The target is a polymerase nucleotidyl transferase domain-containing protein from Sphingomonadales.

Target sequence: MTRILEVFGFGSFFRGAKDAKDIDILLIHQSSDPASCRFAIECKAHFQHHLPNVDVVMLSKTEEAQKQFIAKSGALGLGTIASKDSRMQVSNMARLIIRRNEITTEVPSC

Starting minibinder sequence: NSERERELEELKDALEMLARNYRKQGILKKDDEESRRRVVRAILEIIREGFPEFYEFFSEEIIRIILKKTIAKLLN

This is the structural model for those sequences.
């Protein structure tokens, strides 16, 4: 009964672009049944609540295998969200996304 | 109303995700009007049972219109 959503970041924000304002998120849901689709949609809404400029792409595992979006976009794995505590897990992940960007967009010291 | 706009986005997401699944299965076919009618009926049933909250914001006729547009876009 516990569903898992895999979360990836892609696009210029995650590549460290200084002026990137849109946060591009990929959600991979395990199956295409209505309950799995609802879980992905709910998590998208949670991300939108915590990240005001977020664009979310949702694919099933099967669709990702066919499209290879992760490889083609160079998407970074950000972790997983479980259905049990999805609200809190998304909130925590959103905070880490913002902190990571602050670190990544700084010029590395040599 | 920002709540209604958010519900519209979620409705479009659900309709697209369900329609993509029927296309992947070969059930939804571009040149088969009967397959389109069957899929529209099936998805509306799924929305009614699995996403009943959409009916608080949209009539079934509106949902059907959006679904037909979603399917047309998907099959292009």
């Amino acid at each position: 009964m516990t569903r898992i959503l895999e979360v990836f970041g892609f696009g210029s924000f995650f590549r460290g672009a200084k002026d990137a304002k849109d946060i591009d998120i990929l959600l991979i849901h395990q199956s295409s049944d209505p309950a799995s689709c609802r879980f992905a949609i709910e998590c998208k809404a949670h991300f939108q609540h915590h990240l005001p400029n977020v664009d979310v792409v949702m694919l099933s595992k099967t669709e990702e295998a066919q499209k290879q979006f992760i490889a083609k976009s160079g998407a970074l794995g950000l972790g997983t969200i479980a259905s049990k505590d999805s609200r809190m897990q998304v909130s925590n992940m959103a905070r880490l996304i913002i902190r990571r960007n602050e670190i990544t967009t700084e010029v590395p010291s040599c | 109303n920002s709540e209604r706009e958010r519900e519209l986005e979620e409705l479009k997401d659900a309709l697209e995700m369900l329609a993509r699944n029927y296309r992947k299965q070969g059930i939804l076919k571009k040149d088969d009007e009967e397959s389109r009618r069957r899929v529209v009926r099936a998805i509306l049933e799924i929305i009614r049972e699995g996403f009943p909250e959409f009916y608080e914001f949209f009539s079934e006729e509106i949902i059907r219109i959006i679904l037909k547009k979603t399917i047309a876009k998907l099959l292009n």

All structures here are computed, and the effect of each substitution is inferred from the predicted interface rather than measured.

## Variant 1: Met17→Phe

With Met17→Phe, in its first helix, the binder is predicted to bind far more weakly. Methionine nestles among the target's His29, Cys37, Ile41 and Met58, whereas the phenylalanine variant cannot be placed reliably on the target. Both side chains are hydrophobic, so the likely difficulty is shape: a flexible chain can adapt to a space that excludes a broad, rigid ring. The starting sequence remains the working design.

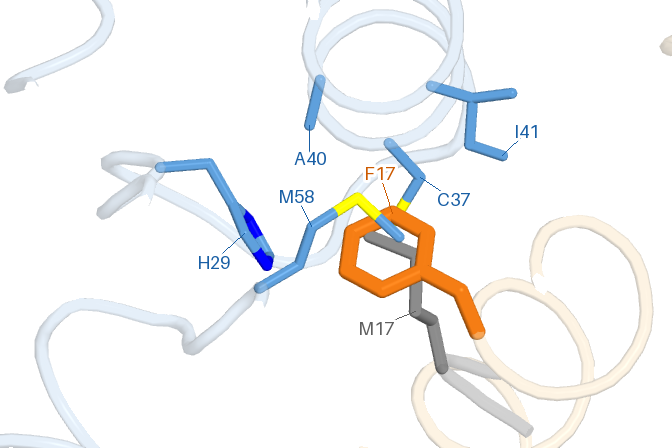
Met17→Phe, with the old side chain in gray, the new one in orange, and target residues His29, Cys37, Ala40, Ile41 and Met58 in blue. Each close-up shows one of several predicted models, with close polar atoms joined by dashes; only those that persist from model to model count as bonds in the text.

## Variant 2: Ile27→Lys

Ile27→Lys, in the loop after the binder's first helix, ranks better and enters the working design. Neither side chain makes a persistent contact with the target. Lysine generally suits a solvent-facing position better than isoleucine does, but the interface contacts do not explain this gain.

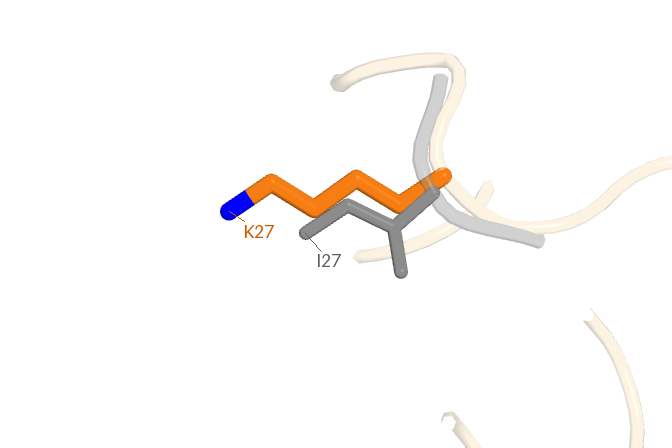
Ile27→Lys, with no target residue near enough to be drawn.

## Variant 3: Gly50→Glu

Predicted affinity increases with Gly50→Glu, in the binder's second helix. Glycine offers a backbone hydrogen bond to the target's Arg38; glutamate preserves it and also rests against the target's Pro34. Elsewhere, the binder's Leu18 comes into contact with the same proline. Fuller coverage of this nonpolar ring may account for the gain, as may glutamate's greater tendency to form a helix. The substitution is kept.

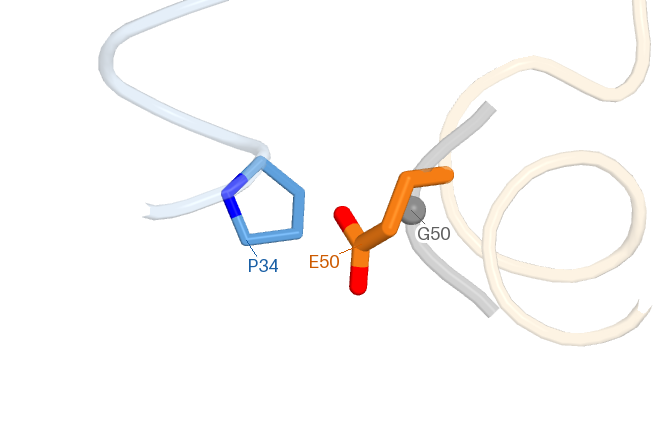
Gly50→Glu beside the target's Pro34.

## Variant 4: Gln25→Lys

Gln25→Lys, near the end of the binder's first helix, leaves predicted affinity essentially unchanged. Neither glutamine nor lysine engages the target consistently, so the added positive charge has no evident partner. The working design retains Gln25.

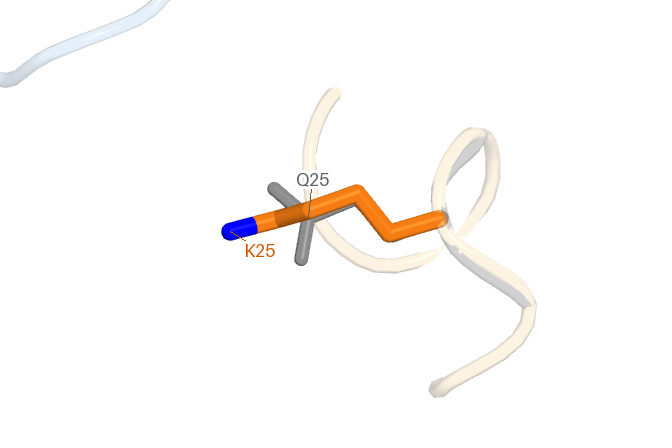
Gln25→Lys, with no target residue within drawing distance.

## Variant 5: Glu9→Val

Glu9→Val, in the binder's first helix, is computed to be unfavorable. Glutamate forms a salt bridge with the target's Lys44 and a hydrogen bond to its Gln48, while valine only grazes Lys44. A short hydrocarbon side chain can replace neither polar interaction, which probably explains the loss. Glu9 stays.

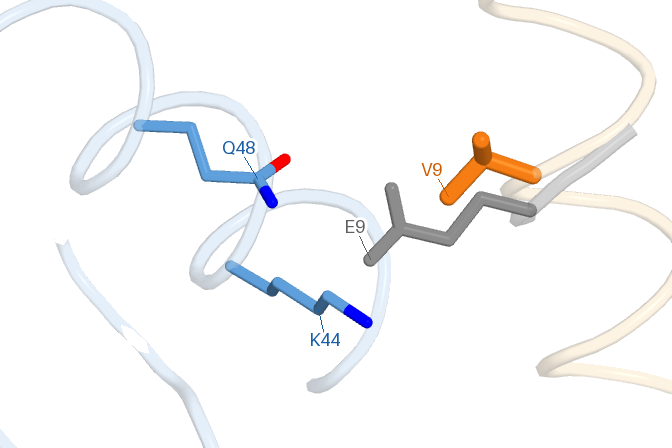
Glu9→Val with the target's Lys44 and Gln48.

## Variant 6: Glu10→Ala

The variant carrying Glu10→Ala, at the next position of the same helix, is predicted to bind more tightly. Glutamate lies against the target's Ile41, which alanine scarcely reaches, so the gain comes with less contact. One reading is that a carboxylate is costly to hold beside a hydrophobic side chain, and that alanine removes this cost while supporting the helix. Ala10 joins the working design.

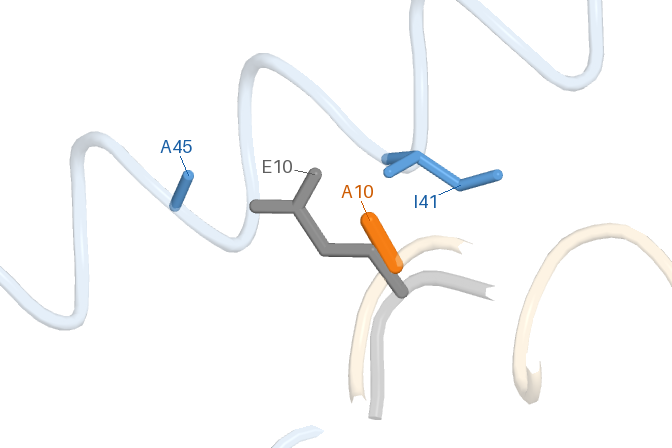
Glu10→Ala near the target's Ile41 and Ala45.

## Variant 7: Met17→Leu

Met17→Leu, in the binder's first helix, ranks about level with the working design. Leucine maintains the contacts with the target's Cys37, Ile41 and Met58 but loses the one with His29, while the binder's Lys24 gains a hydrogen bond to the target's Ser32. Set beside the phenylalanine result, this suggests that the patch accepts a moderately sized aliphatic side chain much more readily than an aromatic ring. With no advantage to leucine, Met17 is retained.

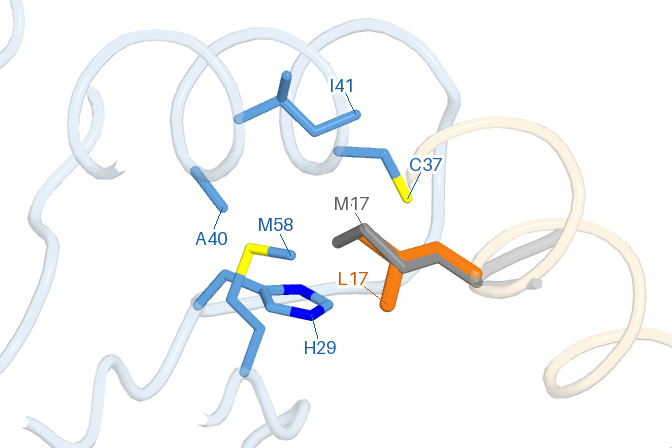
Met17→Leu among the target's His29, Cys37, Ala40, Ile41 and Met58.

## Variant 8: Glu50→Gly

Glu50→Gly restores the original residue in the binder's second helix, and predicted affinity decreases. The hydrogen bond to the target's Arg38 survives because it is made by the backbone, but this position's contact with the target's Pro34 disappears. The reversal supports the view that the glutamate side chain is useful, whether through packing or helix stability. The working design keeps Glu50.

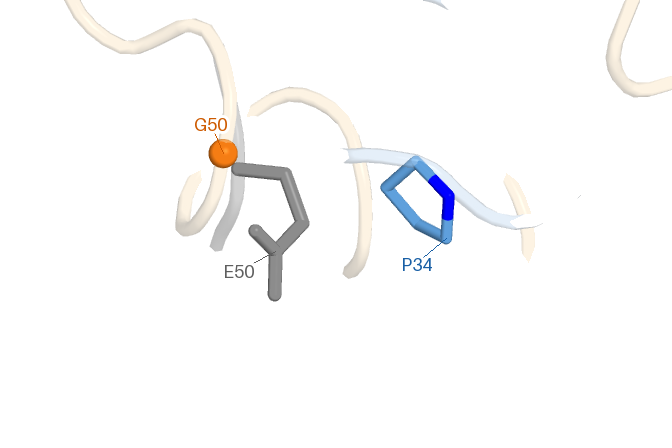
Glu50→Gly next to the target's Pro34.

## Variant 9: Lys24→Leu

Lys24→Leu, late in the binder's first helix, is computed to be favorable. In the working design, lysine leans on the target's Thr62 and donates a hydrogen bond to its Gln66. Leucine gives up that bond and fits against both Thr62 and the neighboring Glu63. Polar residues also present carbon surfaces, and covering these may be worth more than a hydrogen bond that competes with water. Leu24 is carried forward.

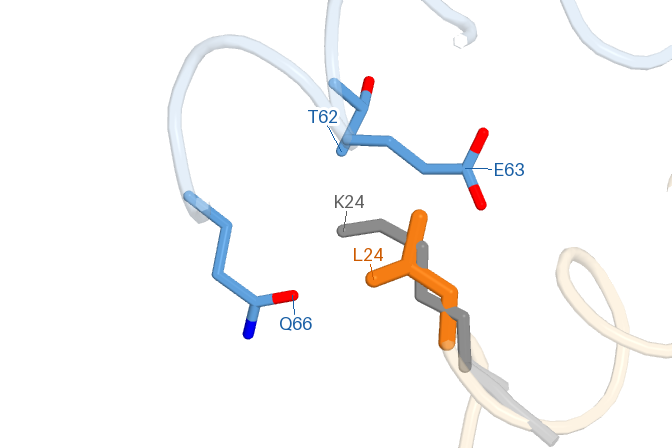
Lys24→Leu with the target's Thr62, Glu63 and Gln66.

## Variant 10: Asp13→Gly

With Asp13→Gly, midway along the first helix, the binder is predicted to bind far worse. Aspartate sits against the target's Ile41 and Met58 and forms a salt bridge with its Lys44; with glycine, no dependable binding arrangement emerges. Removing the side chain takes away packing and charge pairing together, and may also loosen the helix, so the loss cannot be assigned to a single cause. Asp13 remains.

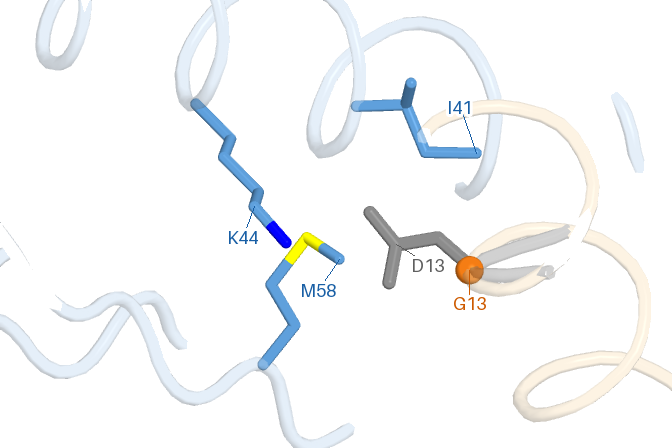
Asp13→Gly, with the variant overlaid on the earlier design's pose beside the target's Ile41, Lys44 and Met58.

## Variant 11: Glu9→Leu

Glu9→Leu, in the binder's first helix, ranks worse. Glutamate lies along the target's Lys44, pairs with its charge and hydrogen-bonds to the target's Gln48, whereas leucine holds no lasting contact. Leucine is longer than valine yet also falls short of glutamate, which suggests that the missing feature is polar chemistry more than reach. The substitution is not adopted.

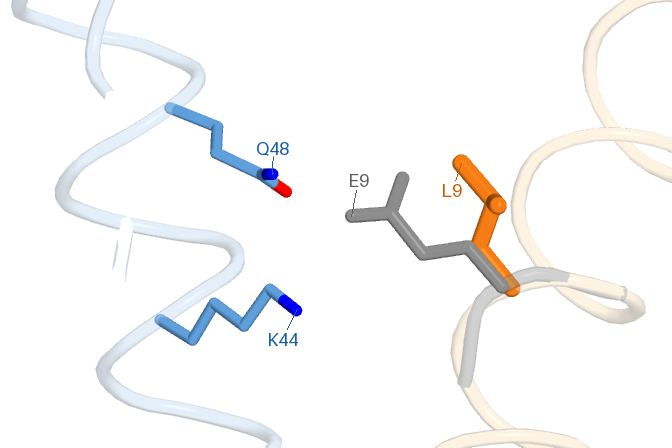
Glu9→Leu near the target's Lys44 and Gln48.

## Variant 12: Glu9→Lys

The charge reversal Glu9→Lys gives a variant that is predicted to bind more weakly. The salt bridge to the target's Lys44 and the hydrogen bond to its Gln48 are lost, and the new lysine finds no stable partner. Repulsion between like charges may contribute, but loss of the carboxylate is the simplest explanation that covers valine, leucine and lysine alike. Glu9 again stays.

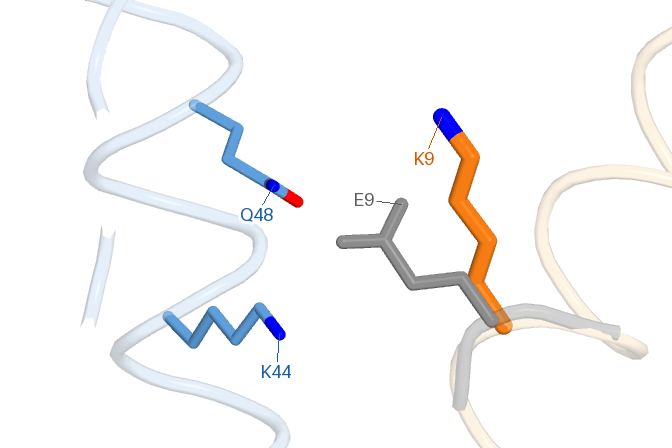
Glu9→Lys shown with the target's Lys44 and Gln48.

## Variant 13: Leu24→Met

Leu24→Met, in the binder's first helix, is computed to be roughly neutral. Methionine contacts the target's Thr62 and Glu63, just as leucine does. This surface appears to accept either nonpolar side chain, with little preference between branched and unbranched shapes. The working design continues with Leu24.

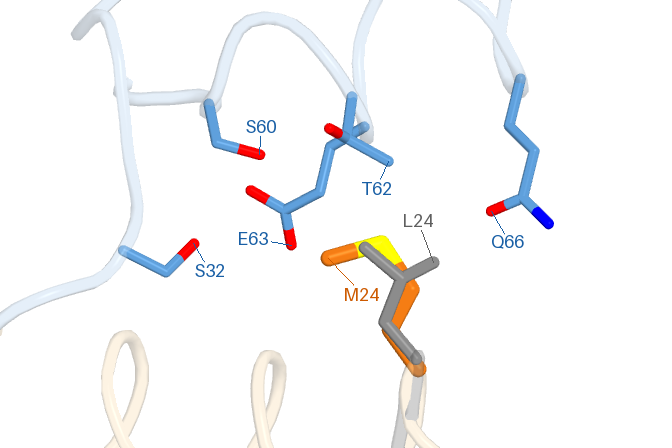
Leu24→Met with the target's Ser32, Ser60, Thr62, Glu63 and Gln66.

## Variant 14: Asn21→Gly

With Asn21→Gly, in its first helix, the binder is predicted to bind better. Asparagine touches the target's Ser32 and forms a hydrogen bond with it, while glycine makes only glancing contact. The contacts do not explain the improvement, and glycine usually destabilizes a helix. Relief of crowding near Ser32 is possible but remains a conjecture. Gly21 becomes part of the working design.

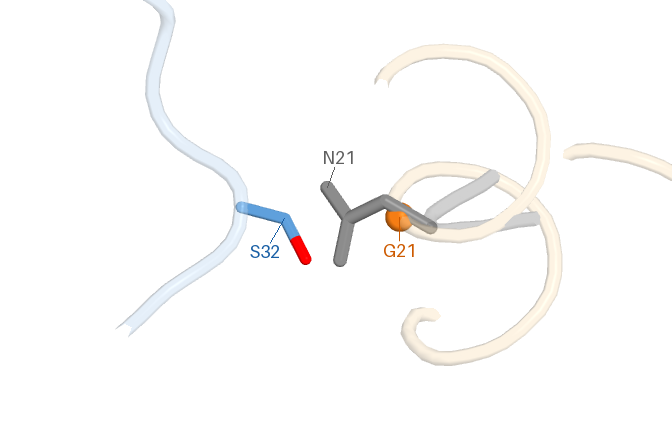
Asn21→Gly beside the target's Ser32.

## Variant 15: Ile46→Leu

Predicted affinity is about the same after Ile46→Leu, in the binder's second helix. Both isomers rest on the target's Pro34, suggesting that this contact is insensitive to where the hydrocarbon chain branches. Ile46 is left in place.

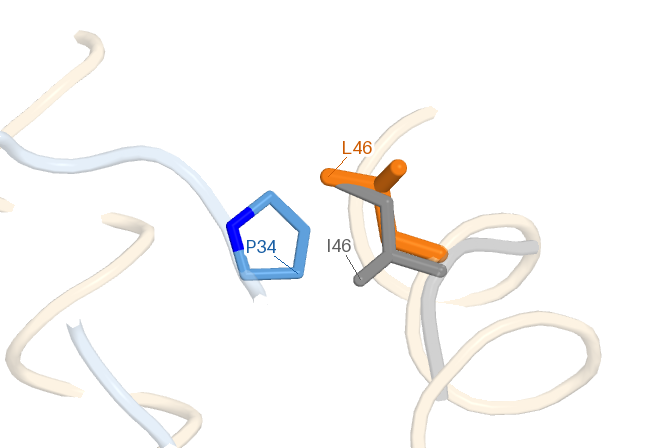
Ile46→Leu with the target's Pro34.

## Variant 16: Arg20→Glu

Arg20→Glu, in the binder's first helix, ranks worse. Arginine donates a hydrogen bond to the backbone of the target's Met58 and lies against its Glu63, forming a salt bridge. The variant is modelled in a different orientation, in which glutamate merely brushes the target's Arg100. A carboxylate cannot donate that hydrogen bond and would face a like charge at Glu63, which plausibly disfavors the original arrangement. Arg20 is retained.

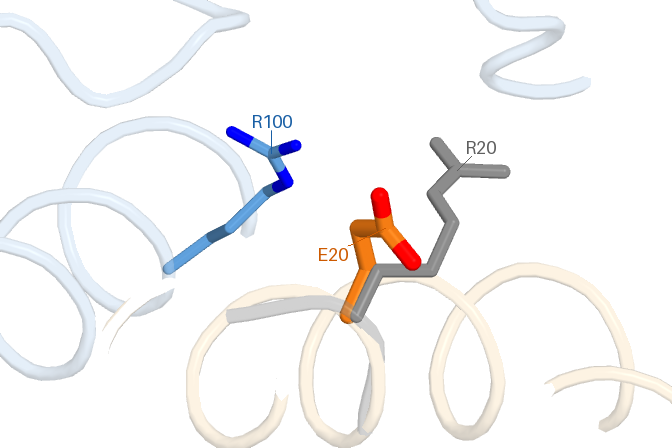
Arg20→Glu, with the previous binder overlaid on the new pose near the target's Arg100.

## The final design and the target's preferences

The best design combines Glu10→Ala, Asn21→Gly, Lys24→Leu, Ile27→Lys and Gly50→Glu. It ranks far better than the starting design, and its interface is predicted with confidence.

Final sequence: NSERERELEALKDALEMLARGYRLQGKLKKDDEESRRRVVRAILEIIREEFPEFYEFFSEEIIRIILKKTIAKLLN

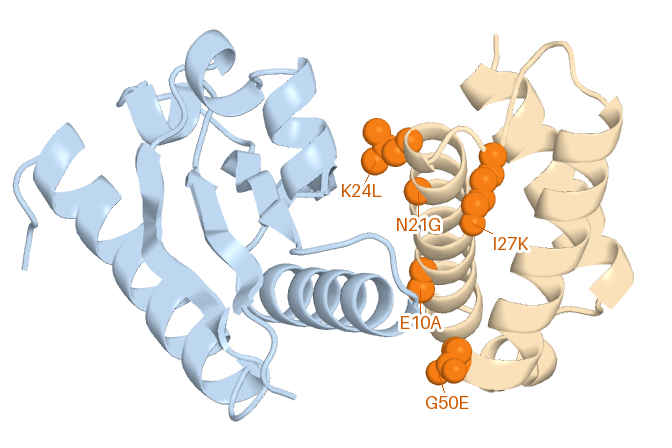
The whole final complex, with the target in pale blue, the binder in pale orange and the side chains that differ from the start as orange spheres.

The predictions favor a first helix that presents a hydrophobic center flanked by complementary charges. At binder position 17, methionine or leucine suits the patch formed by the target's Cys37, Ile41 and Met58. On one side, the binder's acidic Glu9 and Asp13 pair with the target's Lys44, and Glu9 also reaches its Gln48. On the other, the binder's Arg20 engages the target's Glu63 and Met58 backbone, while leucine or methionine at binder position 24 covers the target's Thr62 and Glu63.

Another patch centers on the target's Pro34 and Arg38. The binder's Leu18, Ile46, Glu50 and Phe51 surround the proline, while Phe51, Glu53 and the Glu50 backbone meet the arginine. Glutamate is preferred to glycine at position 50, and leucine serves about as well as isoleucine at 46. The roles of Leu18, Phe51 and Glu53 rest on modelled contacts alone. The predictions also favor the small residues Ala10 and Gly21 and the loop residue Lys27 in the binder, although none adds a target contact.

The changes to avoid most are phenylalanine at binder position 17 and glycine at 13, followed by loss of the carboxylate at 9 and charge reversal at 20. Predicted affinity appears to depend on preserving these matches of shape and charge, while the hydrogen bonds made by the binder's original Asn21 and Lys24 can be given up.